Substitutions at a nanobody interface with a GST N-terminal domain-containing protein

A largely helical surface that mixes aliphatic side chains with polar and charged groups poses a chemical problem: a binder must cover the greasy parts without stripping the polar ones of hydrogen-bond partners. Such a site, on a GST N-terminal domain-containing protein from Gammaproteobacteria, was the target of a nanobody. All structures and outcomes described here were model predictions, and none was tested experimentally.

Target sequence: MKLYFSKGACSLGVRILINELGLDVEYESVNLRSKTTEKGDNFLDINPKGAVPVLEITPEKRLTENVVILQYLADTHNAASLLPAVVKSLKEEQ

Starting nanobody: QVQLQESGGGLVQTGGSLRLSCKASGRKVRILIAAWSRQAPGKQREFVASIFVRAGFTYYSGSVKGRFTVSRDNAKETVYLQMNDLKPEDSAVYYCAALVRFLDSEGGSTKVYWGRGTQVTVSS

The predicted pose of the binder on its target:
């Protein structure tokens, strides 16, 4: 999986959960002003809204929005019954 | 199987302190995320505090922030809730829940467990 993120943006909560679950995720930073990735790609081709975070599960399957990504990770890692506490904790911290 | 066991509840006077413990036992596990909640009679269960063990990130409800501290014991699979400056409004059954990783399975599967609760009573 790959996470598109920006330092200091509302993607910290997803990064915390990824780290807690011990998931092997590639990170690619996005310059939100220029809408370019650290690899030089046009971020608007990845997310037309130009927002982070974006979780790329496969090149053909990308999730946007913090809460959607948090829910996906919780559902796929048997953490769904803690999801209300997890979302509340991580959404508030951003 | 894994059991979460809360302990440290009891009767305390207003302004007092208690320390709750939540210990995972039964199998070799690692606690990844833990959360404390509480329920007073006739009220809905409410979130109290959470800890993300690897990141060291903690979060508190507004009603307990500054008075309660969640922490962990790195040498044991135990999470703590230190409750200071207790008020009658803090009286409730306190529940621990944890996402654990099984260390005795290939691939390190995960599961959520809930404790049975411990009573905290704060007298005037």
């Amino acid at each position: 999986m790959k996470l598109y993120f920006s330092k200091g943006a509302c993607s910290l909560g997803v990064r915390i959960l990824i780290n807690e679950l011990g998931l092997d995720v590639e990170y690619e930073s996005v310059n939100l002003r220029s809408k370019t990735t650290e690899k030089g790609d046009n971020f608007l081709d990845i997310n037309p809204k130009g927002a982070v975070p974006v979780l790329e599960i496969t090149p053909e399957k990308r999730l946007t929005e913090n809460v959607v990504i948090l829910q996906y990770l919780a559902d796929t890692h048997n953490a769904a019954s803690l999801l209300p506490a997890v979302v509340k904790s991580l959404k508030e911290e951003q | 199987q894994v059991q979460l066991q809360e302990s440290g509840g009891g009767l305390v006077q207003t302004g007092g302190s208690l320390r709750l413990s939540c210990k995972a036992s039964g199998r070799k596990v690692r606690i990844l995320i833990a959360a404390w909640s509480r329920q007073a009679p006739g009220k809905q269960r409410e979130f109290v505090a959470s800890i993300f063990v690897r990141a060291g990130f903690t979060y508190y409800s507004g009603s307990v922030k500054g008075r309660f501290t969640v922490s962990r014991d790195n040498a044991k699979e135990t999470v703590y809730l230190q409750m200071n400056d207790l008020k009658p409004e803090d009286s409730a059954v306190y529940y621990c829940a944890a996402l654990v990783r099984f260390l005795d399975s290939e691939g390190g599967s995960t599961k959520v467990y809930w404790g049975r609760g411990t009573q905290v009573t704060v007298s005037s």

Residues were numbered sequentially along each chain, not by an antibody scheme. All substitutions were in the binder, and each trial was built on and compared with the best design so far.

In the first trial, F57L was predicted to improve binding. The CDR2 phenylalanine had lain against target I16, S89, L90 and E93, whereas leucine kept only I16. Binder I33 and F47 gained contacts with target E20 and S89, respectively, while binder F52 lost target L90 and binder Y59 lost target K88 and E92. The smaller side chain may have let its neighbors settle differently, though the contacts alone did not explain the gain. F57L was carried forward.

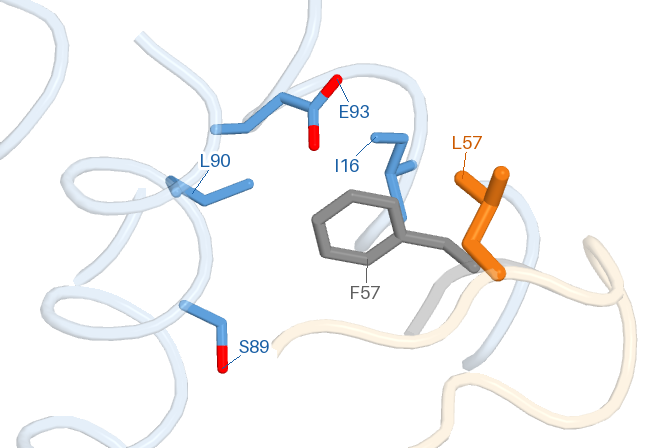
F57L beside target I16, S89, L90 and E93, with the old side chain gray, the new one orange and target residues blue. Dashes in these pictures mark polar contacts in a single prediction; the discussion ignores those that don't recur across predictions.

For V112S, predicted affinity declined from the best design so far. The CDR3 valine had rested on target A79 and L82. Serine kept L82 and formed hydrogen bonds with target S81 and the backbone of N78, but lost A79. These bonds apparently did not repay the loss of a branched, nonpolar side chain, and valine stayed.

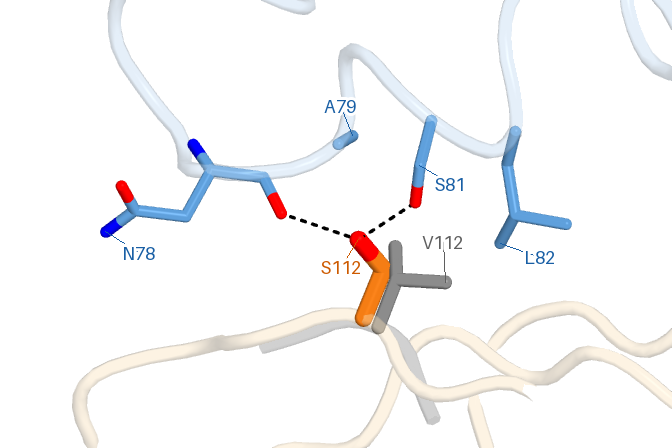
V112S beside target N78, A79, S81 and L82.

The binder carrying A55L+S109E showed a loss of predicted affinity. In CDR2, leucine preserved alanine's backbone hydrogen bond to target E20 and added contacts with target I16, N19 and E20. Position 109, in CDR3, had no lasting target contact as serine or glutamate. Bulk beside polar groups or the added charge could have been responsible, and both substitutions were dropped.

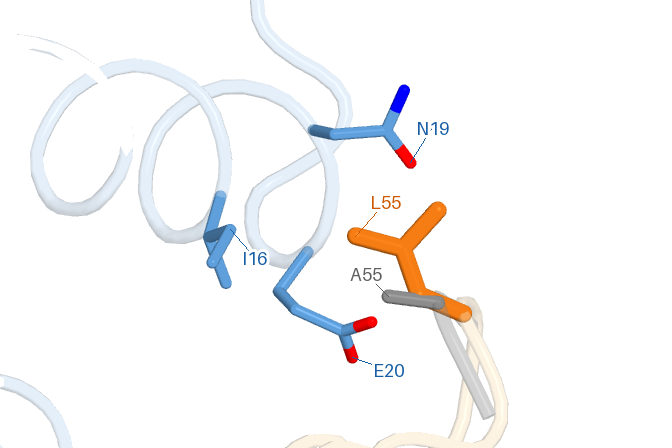
A55L beside target I16, N19 and E20.

Bearing A55P, the binder was predicted to bind far less strongly. The model could not place it reliably on the target. Proline lacks an amide hydrogen and restricts the backbone, so it probably disrupted the hydrogen bond between alanine's main chain and target E20.

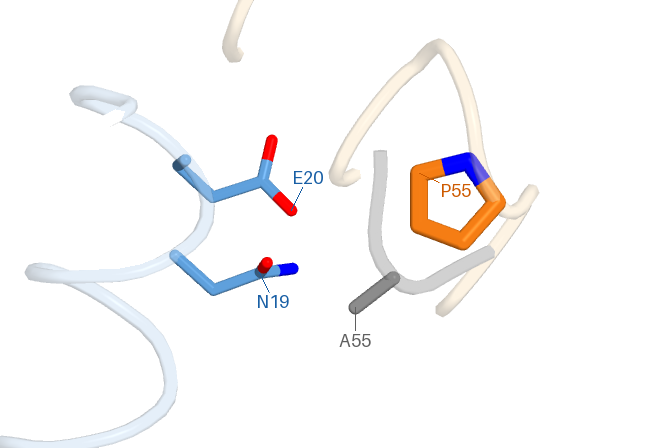
A55P laid onto the earlier design's pose, beside target N19 and E20.

Y59F+V112T was computed to be favorable. In CDR2, phenylalanine kept tyrosine's contacts with target S89 and E93 and added E92. Threonine gave up valine's contacts with target A79 and L82 but hydrogen-bonded to the backbone of target N78, and binder framework residue W114 gained a hydrogen bond to target S81. Threonine combines serine's hydroxyl with valine's branching, which may have suited this position, but neither substitution could be credited alone. Both were carried forward.

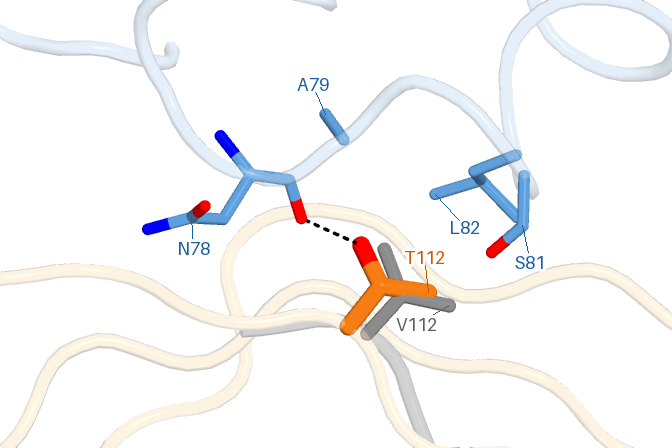
V112T beside target N78, A79, S81 and L82.

In the next trial, I33A sharply lowered predicted binding. The CDR1 isoleucine had contacted target E20 and L82, bridging sequence-distant parts of the site. With alanine, no dependable complex emerged, suggesting that a methyl group was too small to fill this space.

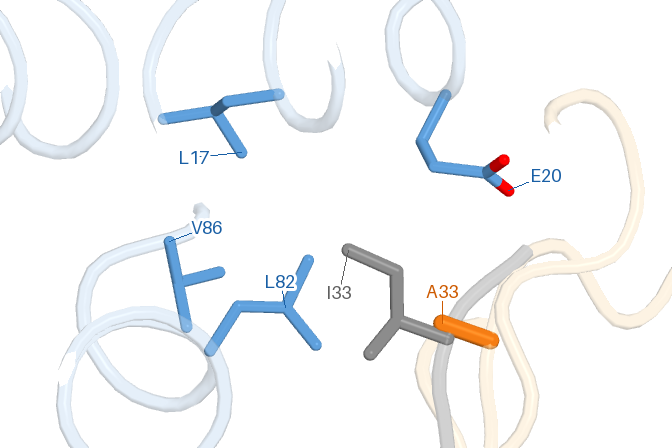
I33A beside target L17, E20, L82 and V86.

R54Y was predicted to weaken binding greatly. The CDR2 arginine had hydrogen-bonded to the backbone of target N19, lain against target E20 and bonded to E20 through its own main chain. Tyrosine retained the E20 interactions and touched N19, but lost the hydrogen bond there. That loss, together with the removal of positive charge near a glutamate, plausibly accounted for the result.

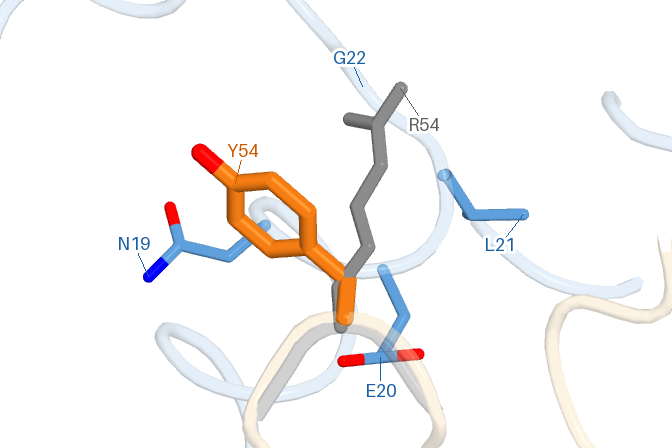
R54Y beside target N19, E20, L21 and G22.

For L99I, computed affinity fell far below that of the best design so far. Leucine in CDR3 had sat against target A79, and the isoleucine variant could not be positioned with any certainty. Because the two are isomers, shape was the likely cause: branching nearer the backbone may have spoiled the fit or the loop conformation.

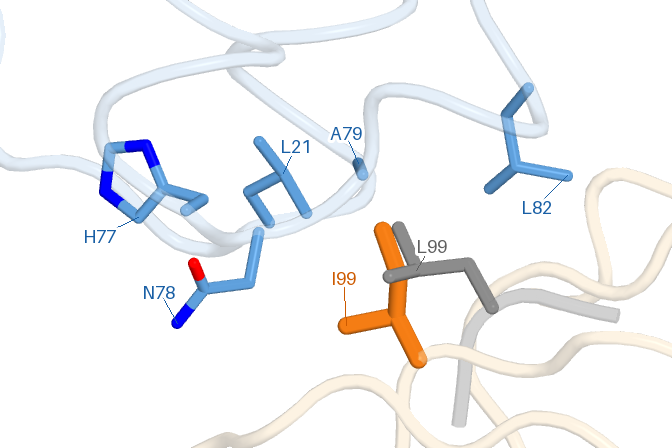
L99I beside target L21, H77, N78, A79 and L82.

The binder carrying L57P showed a large loss of predicted affinity. Leucine had contacted target I16, as had phenylalanine before it, but proline yielded no trustworthy binding geometry. Its ring probably could not reach I16 and may also have distorted CDR2.

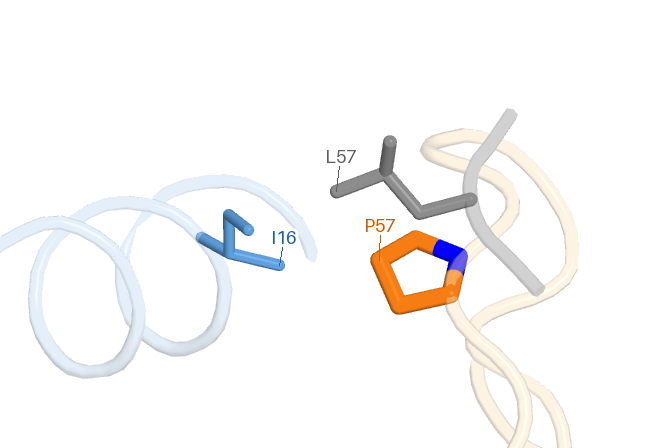
L57P beside target I16.

Bearing S50G+F59Y, the binder was expected to bind much less strongly. No reliable complex was obtained. Serine in CDR2 had hydrogen-bonded to target S89, which glycine has no side chain to do, while F59 had covered target S89, E92 and E93. Tyrosine had been accommodated at position 59 earlier, so S50G was the likelier cause, although it was not tested alone.

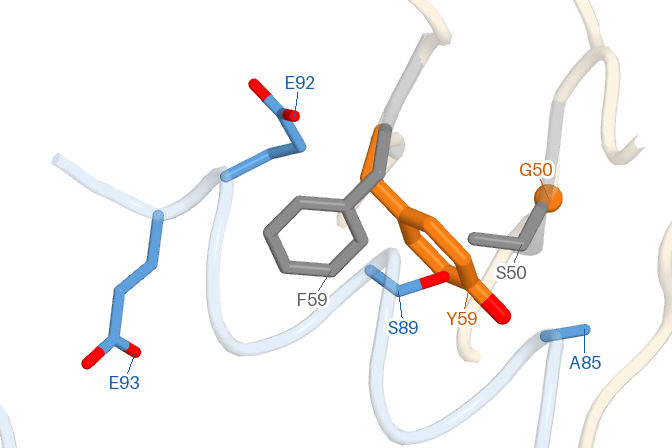
S50G+F59Y laid onto the earlier design's pose, beside target A85, S89, E92 and E93.

F59N+T112L was computed to be strongly unfavorable. The binder's placement became uncertain. Asparagine replaced the ring lying over target S89, E92 and E93 with a small amide, and leucine put a bulkier, hydroxyl-free side chain where threonine had bonded to the backbone of target N78. This trial could not separate the two effects.

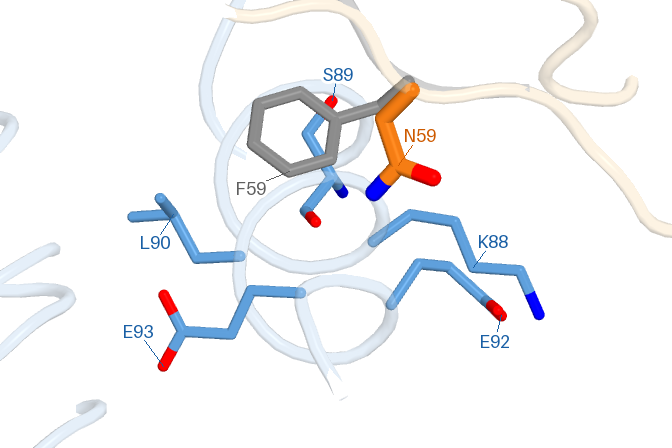
F59N laid onto the earlier design's pose, beside target K88, S89, L90, E92 and E93.

V53N kept predicted binding about steady. Both valine and asparagine hydrogen-bonded to target E20 through the CDR2 backbone, which suggested that the side chain mattered little here. Valine was retained.

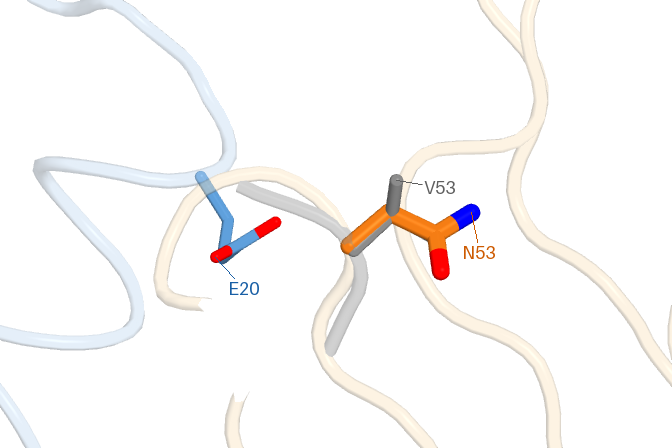
V53N beside target E20.

L32Y+F59N was predicted to weaken binding severely. The model found no convincing arrangement of the two proteins. Leucine in CDR1 had only grazed target E20, so a larger tyrosine might have crowded the site or disturbed the loop. Asparagine again removed the ring from the target helix bearing S89, but its own contribution remained unresolved.

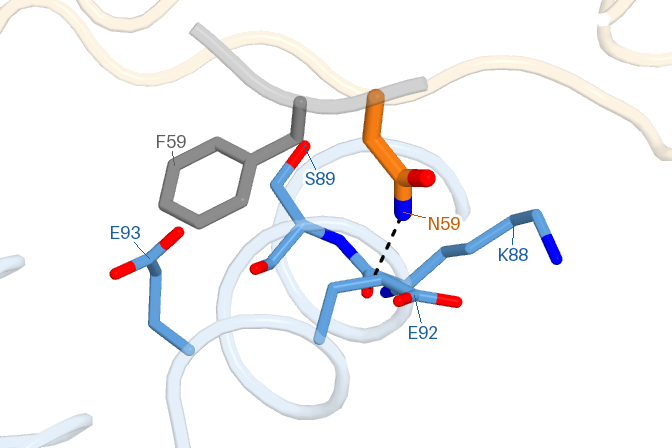
F59N beside target K88, S89, E92 and E93.

For F59T, predicted affinity hardly departed from the best design so far. Threonine kept target S89 and E92 but lost E93. Binder L57 exchanged target I16 for E93, and binder T112 gained target L82. These shifts may have compensated, and an aromatic ring appeared dispensable at position 59. Phenylalanine nevertheless stayed.

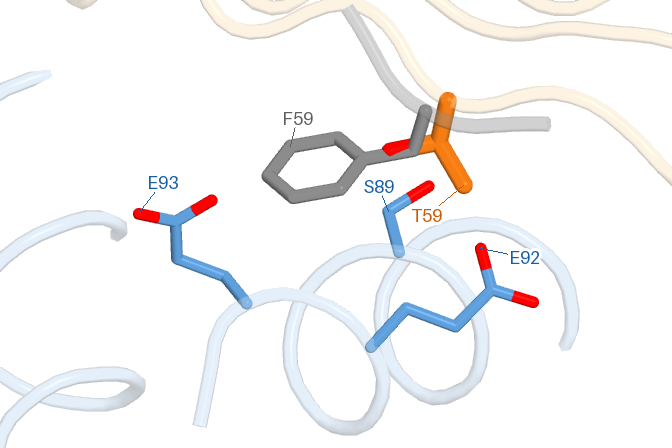
F59T beside target S89, E92 and E93.

The binder carrying T112L alone showed a steep loss of predicted affinity. Threonine's hydrogen bonds to the backbone of target N78 gave way to an unreliable placement, so this substitution could by itself account for the result with F59N+T112L. Since valine had been accommodated without a hydroxyl, leucine's greater length and different branching were the likelier problem.

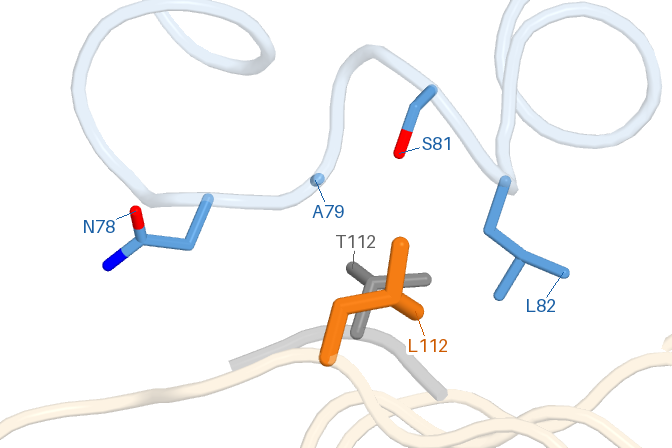
T112L beside target N78, A79, S81 and L82.

Bearing K111N, the binder was predicted to bind more strongly. The CDR3 lysine had only brushed target N78, whereas asparagine lay firmly against it. A short, neutral amide may have fitted this polar loop residue better than a long, flexible cation. K111N was kept.

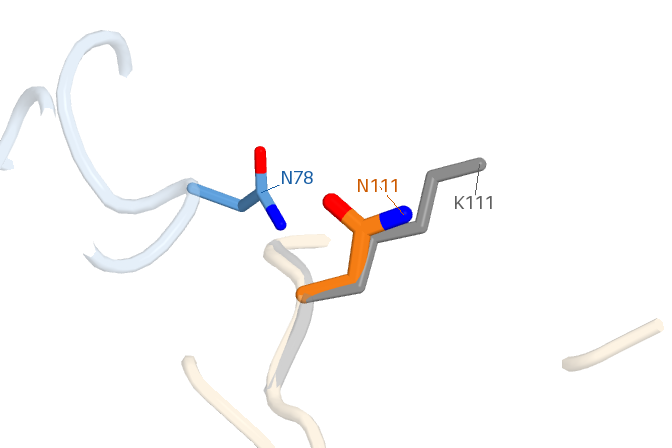
K111N beside target N78.

The best design overall carried F57L+Y59F+K111N+V112T. Its predicted binding was far better than that of the starting nanobody, and its interface was modelled with moderate confidence.

Final sequence: QVQLQESGGGLVQTGGSLRLSCKASGRKVRILIAAWSRQAPGKQREFVASIFVRAGLTFYSGSVKGRFTVSRDNAKETVYLQMNDLKPEDSAVYYCAALVRFLDSEGGSTNTYWGRGTQVTVSS

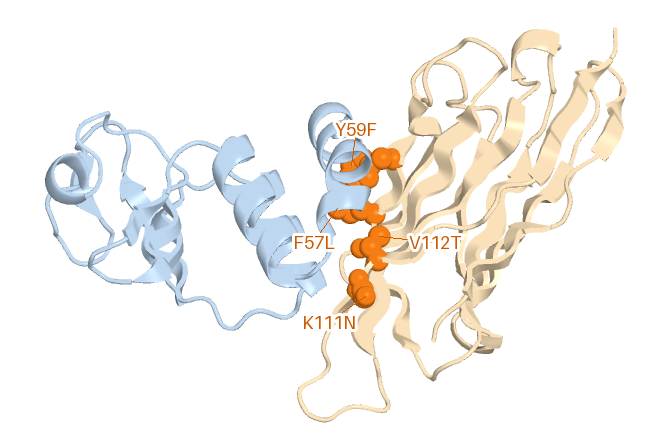
The whole final complex, with the target pale blue, the binder pale orange and side chains that differ from the start as orange spheres.

The predictions favored a binder that combined well-fitted nonpolar side chains with hydrogen bonds involving the main chain. Binder I33 over target E20 and L82, and binder L99 against target A79, appeared to need their aliphatic size and shape. Leucine was preferred at binder position 57, beside target I16. Binder F47 and F52 covered the target helix bearing S89, and binder R101 bonded to the backbone of target L21, but none of these was varied. Target E20 was held by the backbone of binder residues 53 to 55, with arginine favored at 54 and valine or asparagine tolerated at 53.

Around target N78, the predictions favored asparagine at binder position 111 and a compact, beta-branched residue at 112, with threonine in the best design. Near target S89, binder position 59 accepted tyrosine, phenylalanine or threonine, and the hydroxyl of binder S50 was probably worth keeping. The changes to avoid were proline at 55 or 57, alanine at 33, tyrosine at 54, isoleucine at 99, and serine or leucine at 112. A55L, S109E, S50G, L32Y and F59N appeared only in unfavorable pairs, so their individual effects remained uncertain.